# Editing an antibody against a Sulfurovum peptidoglycan binding-like domain

The starting design is an antibody Fv whose heavy chain (HC) and light chain (LC) rest on a largely helical face of a peptidoglycan binding-like domain-containing protein from Sulfurovum sp. bin170. All structures and binding effects here are computed predictions, not measurements.

Target sequence: MNETDFESLKLGCQGSMVLIAQKMLNSIGYQLEENGDFDIKMEQAVRDFQIDSNSLAVNGVIDSETMIAIDTAISLQKAS

Starting design: VH: QVQLQQSGPELVRPGASVKMSCKASGYTPIRFVIHWVKQRPGQALEWIGMISLLTGDATLNQKFRGKATLNVDKSSNTAYMQLSSLTSEDSAVYYCARILSSDSYWGQGTTLTVSS VL: DIQMTQSPASLSASVGETVTITCRASENIKGYLTWYQQKQGKSPQLLVYNADDLAEGVPSRFSGSGSGTQFSLKINSLQPEDFGGYFCQHRFNSILTFGGGTKLEVK

Folding the sequences together gives this model.
């Protein structure tokens, strides 16, 4: 996941990239509606994930670093 | 369901150090942050810090810098906290916890008594 | 640092009464406030998250309310098992902040 121009996903965003992020977060144990709407509950889940990583900025915004970290967590969970 | 099992009670002399553990079991996600919390008898909870079981990265409450050191053993899914230069002020129950926005899991607590 | 001021520190009430416990945050924390119950000698148990969402298995006589800086936990029709400790908690990024706690005692 090496998009240098990745557009961040945050509260109020809508669309297919939000839906993809919701599915990814749900695969590692979050319980979001998969509706493509970045709402307050999604922001809280992103903050929870960022805290769990302990190395990301904790701002509730899915930037490229956060998206890479989510993808890595999915891969590591499957490998174990 | 996640379970956090903490090490047993400790009775130590002032000036010593102690190391206590918090083992995560049950469902075993590889990404897991453990918080450490202090509670003196009859008093409020104090946040000590947190550590990632995945990376070992830690964040400490400034109040506990120099007092507490957090470590993990990733292979056993166990977080450790060491308390140094113990005084009677360190006598408390210490909890480890997994705290999320919509859920929480707490260990049973480790009682530390610092006695001269 | 955000400060959480909880009141009252202690409260006496009878079974069947309704009680309210409050937390005030020193800064706007939106709805990011959690309530716990803690029985003597036991670990905290989650009651309410996001200010007003009941945790799984918590009886409907418990309710949370508030936003911004002012939050309340209400217990309707107290039951014998409701006596014990209560505290609020806020998480700001990686930092936890706890209220001072309320001891709810049987009158």
């Amino acid at each position: 996941m090496n998009e240098t121009d990745f557009e961040s996903l945050k509260l109020g965003c809508q669309g297919s990239m939000v839906l993809i992020a919701q599915k990814m977060l749900n695969s590692i144990g979050y319980q979001l509606e998969e509706n493509g709407d970045f709402d307050i509950k999604m922001e809280q889940a992103v903050r929870d994930f960022q805290i769990d990583s302990n190395s990301l900025a904790v701002n509730g915004v899915i930037d490229s670093e956060t998206m890479i970290a989510i993808d890595t967590a999915i891969s590591l969970q499957k490998a174990s | 369901q996640v379970q956090l099992q903490q090490s047993g009670p400790e009775l130590v002399r002032p000036g010593a150090s102690v190391k206590m553990s918090c083992k995560a079991s049950g469902y075993t996600p590889i990404r897991f942050v453990i918080h450490w919390v202090k509670q003196r008898p009859g008093q409020a909870l104090e946040w000590i810090g947190m550590i990632s079981l995945l990376t070992g990265d830690a964040t400490l409450n400034q109040k506990f810098r120099g007092k507490a050191t957090l470590n993990v053993d990733k292979s056993s899914n166990t977080a450790y906290m060491q308390l140094s230069s113990l005084t009677s002020e360190d006598s408390a129950v210490y909890y480890c916890a997994r705290i999320l926005s919509s859920d929480s899991y707490w260990g049973q607590g480790t009682t530390l008594t610092v006695s001269s | 640092d955000i400060q959480m001021t909880q009141s009252p520190a202690s409260l006496s009430a009878s079974v069947g009464e309704t009680v309210t416990i409050t937390c005030r945050a020193s800064e706007n924390i939106k709805g990011y406030l959690t309530w716990y119950q803690q029985k003597q000698g036991k670990s905290p148990q989650l009651l309410v998250y996001n200010a007003d969402d009941l945790a799984e298995g918590v009886p409907s006589r418990f309710s949370g309310s508030g936003s911004g800086t002012q939050f309340s936990l209400k217990i309707n029709s107290l039951q014998p098992e409701d006596f014990g400790g209560y505290f609020c908690q806020h998480r700001f990024n990686s930092i936890l902040t706890f209220g001072g706690g309320t001891k709810l005692e049987v009158k």

Numbering is sequential along each chain. Binder residues carry HC or LC; all others are the target's.

HC Arg98 forms a salt bridge with Asp52, and LC Arg91 with Asp48. HC Ser101 hydrogen-bonds to Asp48, HC Met50 touches the loop residue Asn54, and HC Leu54 lies against Leu76. Each variant is made from and compared with the reference, the best design so far.

## LC tyrosine 32 to arginine

What is the expected binding outcome of this edit? Probably unchanged binding, so the reference stays.

In CDR-L1, the tyrosine hydrogen-bonds to Glu43 and rests on Gln44, whereas arginine finds no lasting partner. The pose shifts, bringing HC Leu54 to Ala73 and HC Ser102 to Gln44, which may compensate.

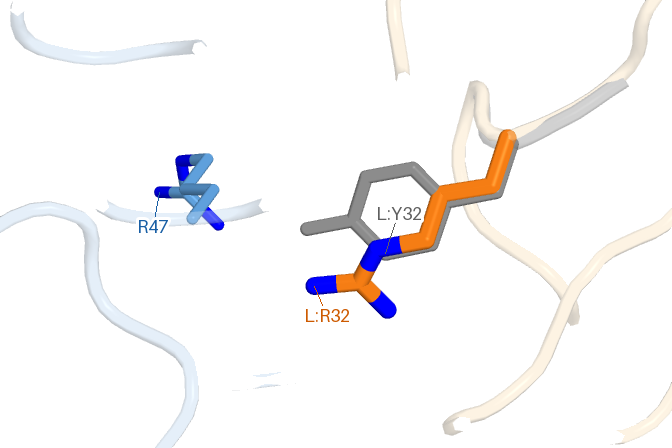
LC tyrosine 32 to arginine near Arg47, with the old side chain gray, the new one orange and the target blue. In every panel, a dashed line is a polar contact in that particular model; the text goes by what most predictions agree on, which may be fewer bonds.

## HC arginine 98 to tyrosine and LC arginine 91 to tyrosine

Is this variant predicted to bind better, worse or the same? Worse, and it is dropped.

These CDR-H3 and CDR-L3 arginines pair with Asp52 and Asp48. Neutral tyrosines cannot form salt bridges, a plausible cause, but the variant has no reliable pose and neither edit is isolated.

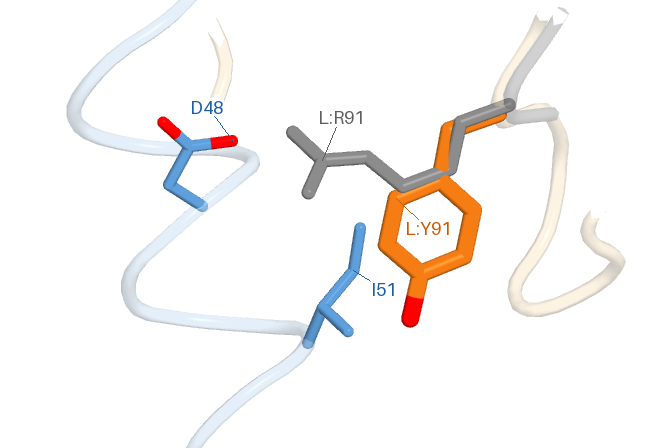
LC arginine 91 to tyrosine near Asp48 and Ile51, laid onto the earlier pose.

## HC threonine 28 to asparagine, valine 33 to alanine and leucine 100 to asparagine

Would these edits be expected to raise or lower binding? Raise it, most likely; all three enter the reference.

In CDR-H1, HC Asn28 reaches Gln77 with a hydrogen bond that threonine lacks, and HC Ala33 retains contact with Asp52. In CDR-H3, HC Asn100 replaces a hydrophobic neighbor of Asp48 with a polar one. As the pose shifts, LC Tyr32 lets go, HC Phe32 meets Asp52, and HC Ser52 bonds to the Asp52 backbone and touches Ser53. No single edit can be credited.

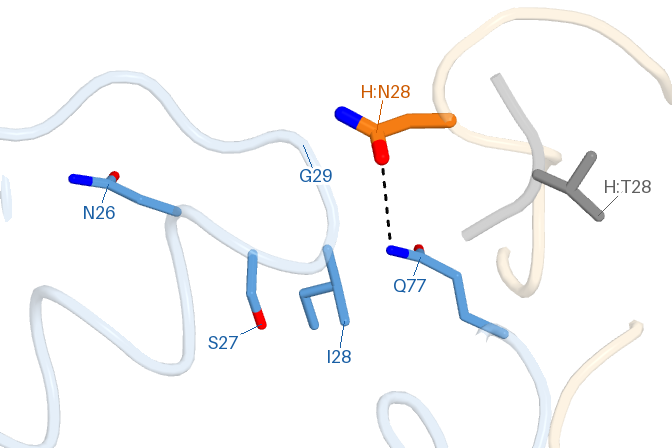
HC threonine 28 to asparagine near Ser27, Ile28 and Gln77.

## HC proline 29 to threonine, HC threonine 59 to phenylalanine and LC arginine 91 to proline

What binding outcome is expected here? Probably diminished binding, so none is kept.

CDR-H1 loses a faint touch on Gln77, CDR-H2 loses the HC Thr59 hydrogen bond to Asn54, and LC Pro91 cannot pair with Asp48. The shifted pose also detaches HC Phe32 and HC Ser52. New HC Arg31 contacts with Tyr30 and Asp52 apparently fail to compensate.

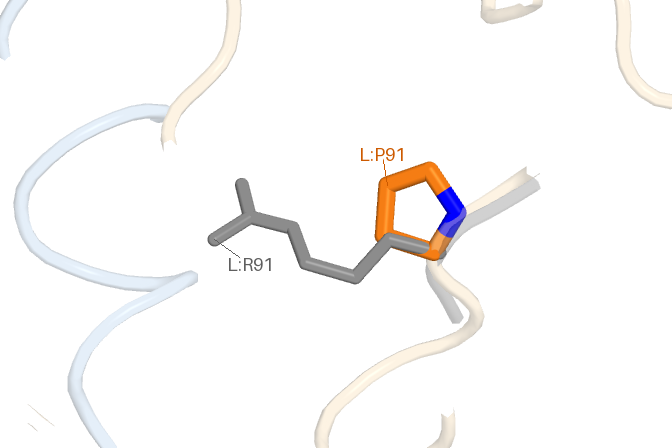
LC arginine 91 to proline, with no target residue close enough to draw.

## HC asparagine 28 to aspartate, HC serine 101 to aspartate and LC serine 94 to tyrosine

Is the prediction better, worse or a tie? Far worse; the reference stands.

In the reference, HC Asn28 bonds to Gln77, HC Ser101 in CDR-H3 bonds to Gln44 and Asp48, and LC Ser94 in CDR-L3 grazes Ile51 and Asn54. The variant cannot be placed confidently. Repulsion between HC Asp101 and Asp48 is one possible cause.

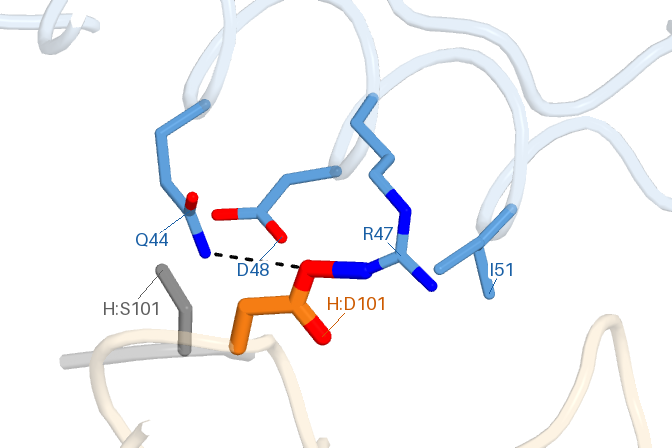
HC serine 101 to aspartate near Gln44, Arg47 and Asp48.

## HC aspartate 57 to serine

Should this edit raise or lower predicted binding? Raise it, most likely, and it joins the reference.

The CDR-H2 aspartate touches Asn54 and bonds to it through its own backbone. Serine hydrogen-bonds to both the backbone and side chain of Asn54. A small hydroxyl, able to donate and accept, seems to suit this loop.

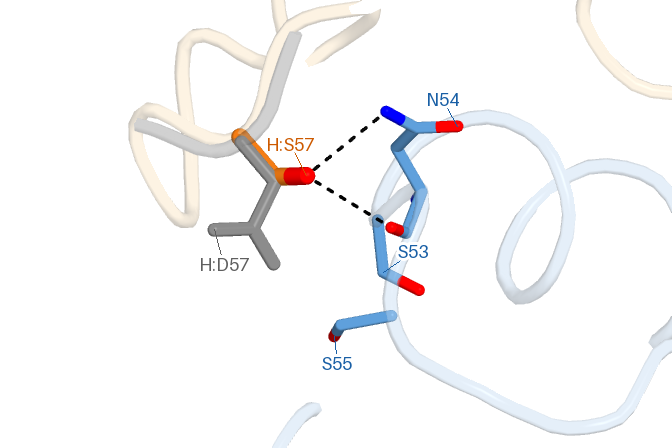
HC aspartate 57 to serine beside Ser53, Asn54 and Ser55.

## HC methionine 50 to proline

What is this edit expected to do? Probably diminish binding, so methionine stays.

Proline loses methionine's contact with Asn54, and HC Ser52 comes off Ser53. Its short, rigid ring may also distort the base of CDR-H2.

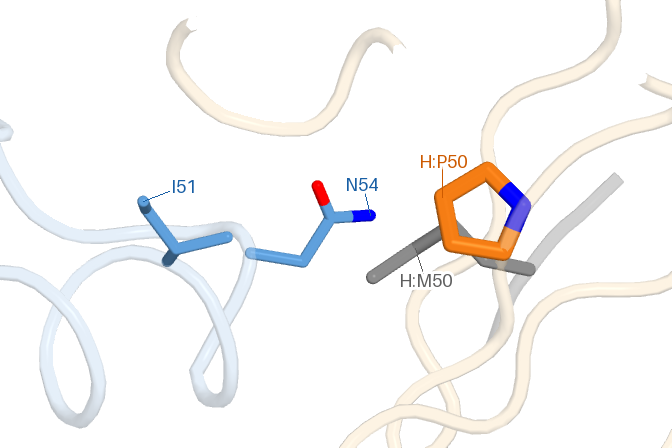
HC methionine 50 to proline near Ile51 and Asn54.

## HC proline 29 to serine and threonine 59 to isoleucine

Better, worse or tied in the prediction? Worse, and the pair is dropped.

HC Ser29 gives up only glancing contacts with Ile28 and Gln77. HC Ile59 lacks threonine's hydroxyl and merely brushes Asn54, making that lost hydrogen bond the likelier cause.

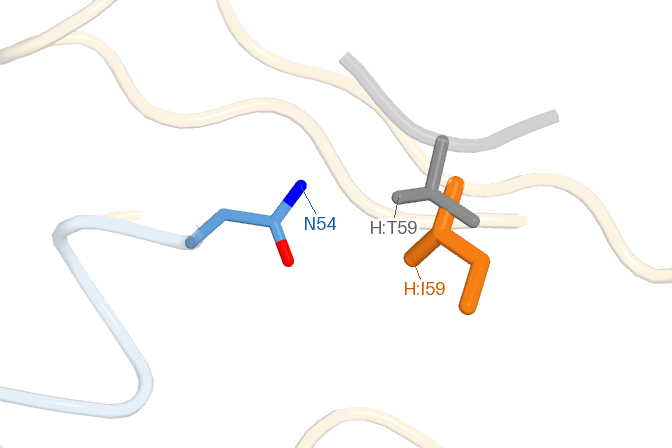
HC threonine 59 to isoleucine beside Asn54.

## HC asparagine 28 to glutamate, HC alanine 33 to histidine and LC asparagine 93 to leucine

Would expected binding rise or fall? Fall sharply, most likely; none is retained.

In the reference, HC Asn28 only skims the target around Ile28 and Gln77, LC Asn93 grazes Ile51 and Val58, and HC Ala33 sits against Asp52. Histidine may crowd that spot, but without a dependable pose the cause is uncertain.

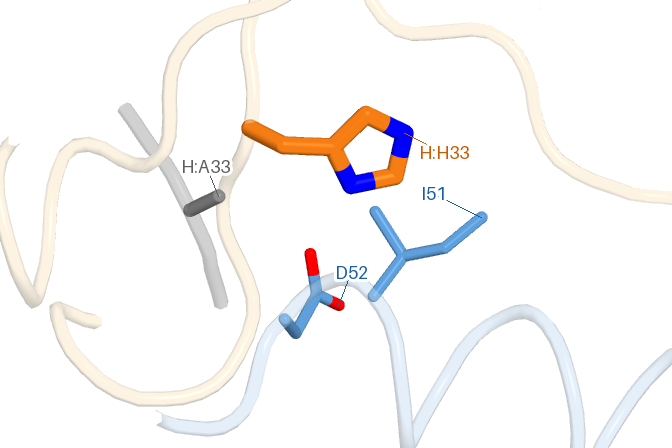
HC alanine 33 to histidine near Ile51 and Asp52.

## HC serine 52 to threonine

What binding outcome is expected? Probably diminished binding, so serine remains.

This CDR-H2 serine bonds to the Asp52 backbone and touches Ser53; threonine instead leans on Asn54. The pose shifts, pulling HC Phe32 off Asp52 and moving HC Leu54 from Phe49 and Ala73 to Leu76, although LC Tyr32 reconnects. Even an added methyl seems too much here.

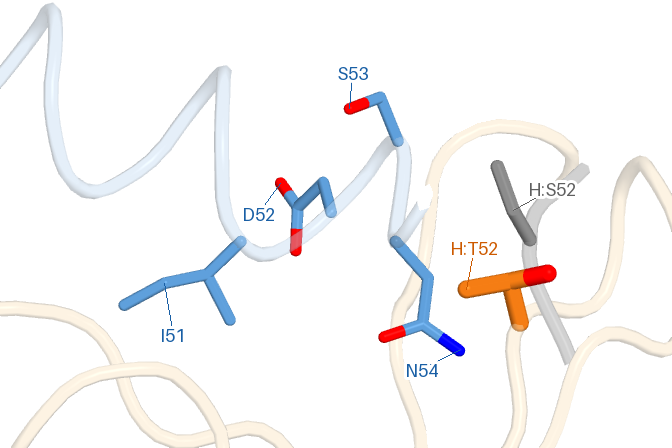
HC serine 52 to threonine near Asp52, Ser53 and Asn54.

## HC leucine 54 to phenylalanine

Is the predicted result better, worse or a tie? A tie; leucine stays.

At the CDR-H2 tip, the ring keeps leucine's contacts with Phe49 and Ala73 and adds Ser53. In CDR-H1, HC Tyr27 and HC Arg31 gain contacts while HC Phe32 leaves Asp52. This nonpolar patch seems to accept bulk without rewarding it.

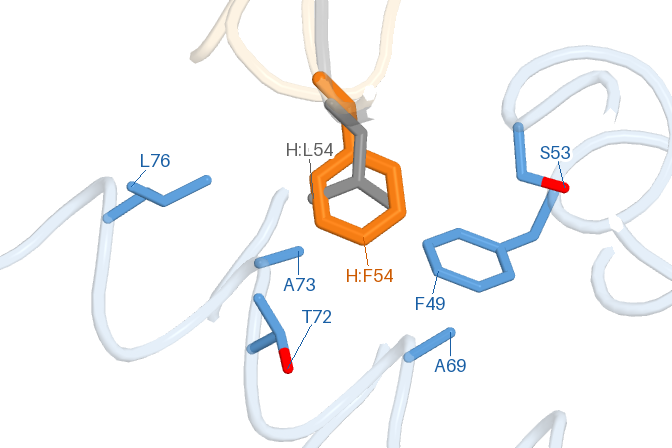
HC leucine 54 to phenylalanine near Phe49, Ser53 and Ala73.

## HC proline 29 to phenylalanine and serine 52 to phenylalanine

Are these edits expected to raise or lower binding? Lower it greatly, most likely; both are discarded.

HC Phe29 makes no lasting contact. HC Phe52 presses on Ile51, Asp52 and Asn54 but cannot supply serine's hydrogen bond. The pose shifts, and HC Ala33, HC Met50 and HC Leu54 lose contacts, again suggesting little room at HC position 52.

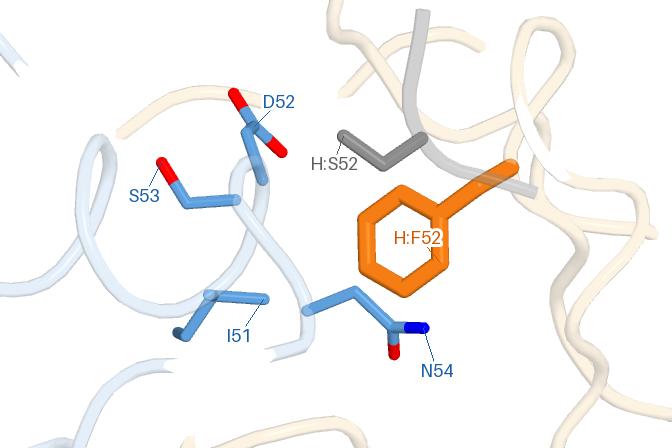
HC serine 52 to phenylalanine near Ile51, Asp52 and Asn54.

## HC leucine 54 to glutamine, serine 57 to asparagine and serine 101 to threonine

What is the expected outcome? Probably unchanged binding, so the reference holds.

Polar HC Gln54 only skims the patch around Phe49. HC Asn57 still bonds to Asn54, HC Thr101 keeps the Asp48 bonds while touching Gln44, and HC Arg98 regains its Asp52 salt bridge. Gains and losses may cancel.

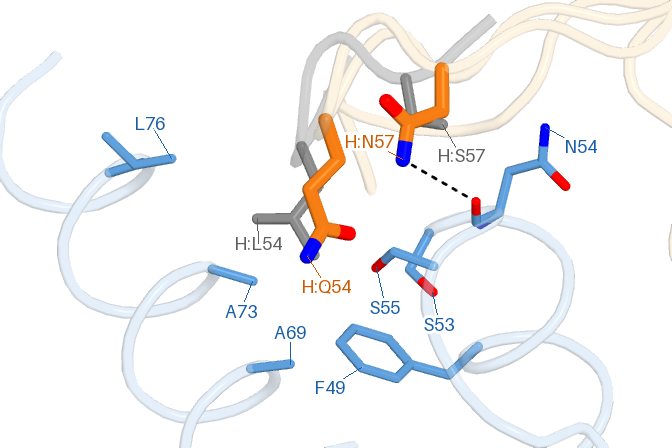
HC leucine 54 to glutamine and serine 57 to asparagine near Phe49, Ser53 and Asn54.

## HC asparagine 28 to threonine and serine 101 to proline

Is this pair predicted to be better, worse or tied? Worse, and it is set aside.

HC Thr28 loses only faint contacts. HC Pro101 touches Asp48 but has neither a hydroxyl nor a backbone NH to bond with it, and HC Asn100 loses contact too.

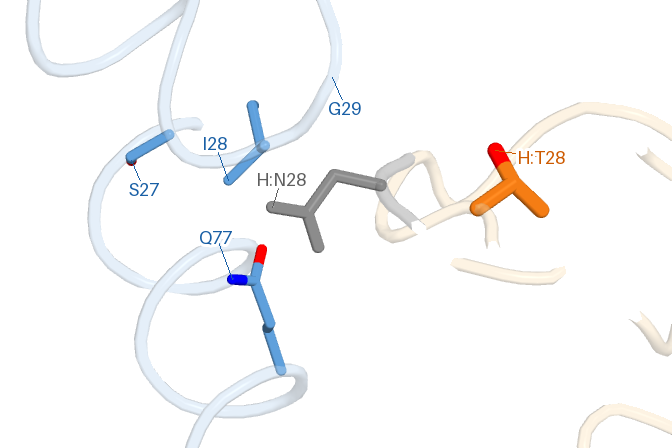
HC asparagine 28 to threonine near Ile28, Gly29 and Gln77.

## HC alanine 33 to glutamate

Would this edit raise or lower expected binding? Lower it greatly, most likely, so alanine stays.

Alanine fits against Asp52, while the glutamate variant yields no trustworthy pose. A longer, negative side chain probably both crowds and repels the aspartate.

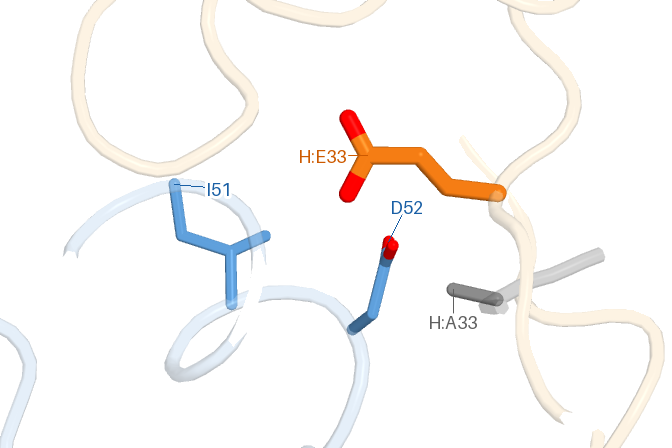
HC alanine 33 to glutamate near Ile51 and Asp52.

## HC asparagine 28 to threonine

What is expected of this edit alone? Probably unchanged binding; asparagine is kept.

Both side chains only graze Gly29 and Gln77. The tie suggests that HC Pro101 causes the loss when the two edits are paired.

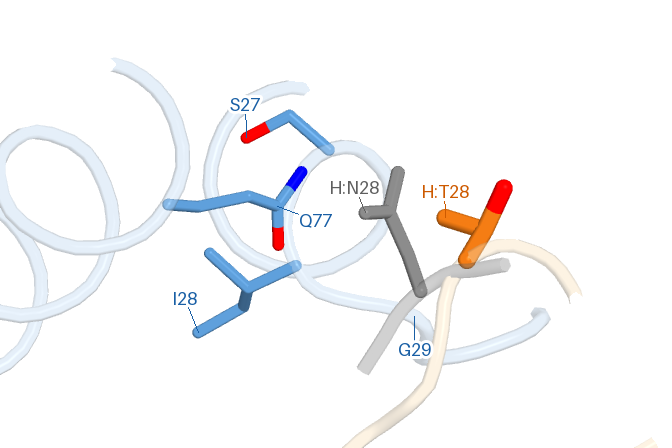
HC asparagine 28 to threonine near Ser27, Gly29 and Gln77.

## HC proline 29 to serine and LC asparagine 93 to methionine

Better, worse or a tie in predicted binding? Better, and both enter the reference.

HC Ser29, like proline, scarcely reaches Gln77. In CDR-L3, LC Met93 turns a glancing contact into nonpolar packing against Val58. That is a plausible source of the gain, though the edit is not isolated.

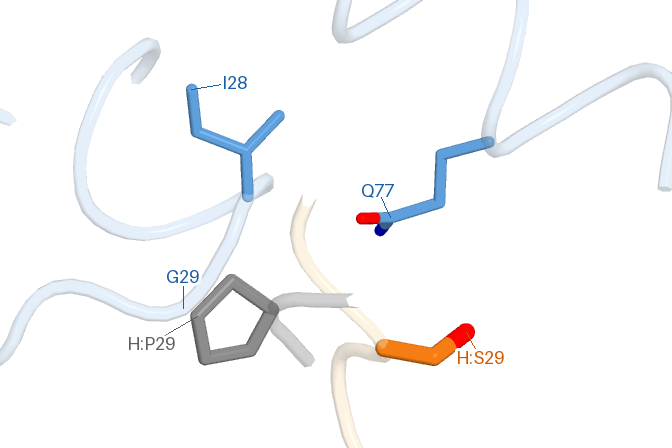
HC proline 29 to serine near Ile28, Gly29 and Gln77.

## The resulting design and what the target favors

The best design carries HC Asn28, HC Ser29, HC Ala33, HC Ser57, HC Asn100 and LC Met93. It is predicted to bind far better than the start, with moderate confidence in its interface.

Its sequence: VH: QVQLQQSGPELVRPGASVKMSCKASGYNSIRFAIHWVKQRPGQALEWIGMISLLTGSATLNQKFRGKATLNVDKSSNTAYMQLSSLTSEDSAVYYCARINSSDSYWGQGTTLTVSS VL: DIQMTQSPASLSASVGETVTITCRASENIKGYLTWYQQKQGKSPQLLVYNADDLAEGVPSRFSGSGSGTQFSLKINSLQPEDFGGYFCQHRFMSILTFGGGTKLEVK

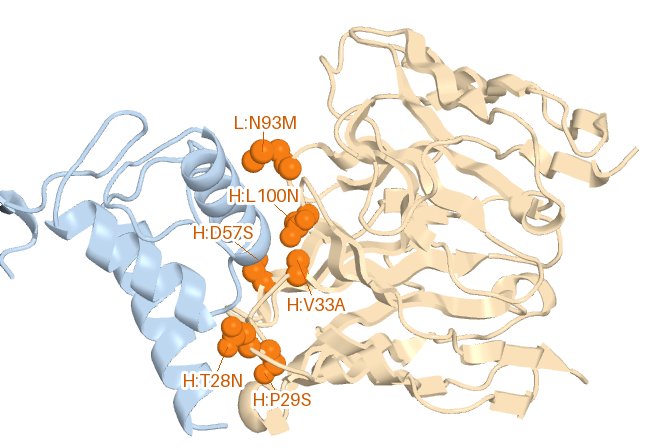
The whole final complex, with the target pale blue, the binder pale orange and side chains that differ from the start as orange spheres.

The predictions favor an interface centered on Asp48, Asp52 and Asn54. Asp48 suits a positive LC Arg91 and a hydroxyl plus backbone NH at HC position 101. Asp52 suits small neighbors, HC Ala33 and HC Ser52. Asn54 suits hydrogen bonding from HC Ser57 and HC Thr59, with HC Met50 alongside. At the edges, HC Leu54 covers Phe49 and Ala73 and LC Met93 covers Val58, while HC position 54 tolerates some variation.

The predictions disfavor acidic side chains facing Asp48 or Asp52, bulk at HC positions 33 and 52, nonpolar replacements for HC Thr59, and proline at HC positions 50 and 101 or LC position 91, although several of these lessons rest on combined edits.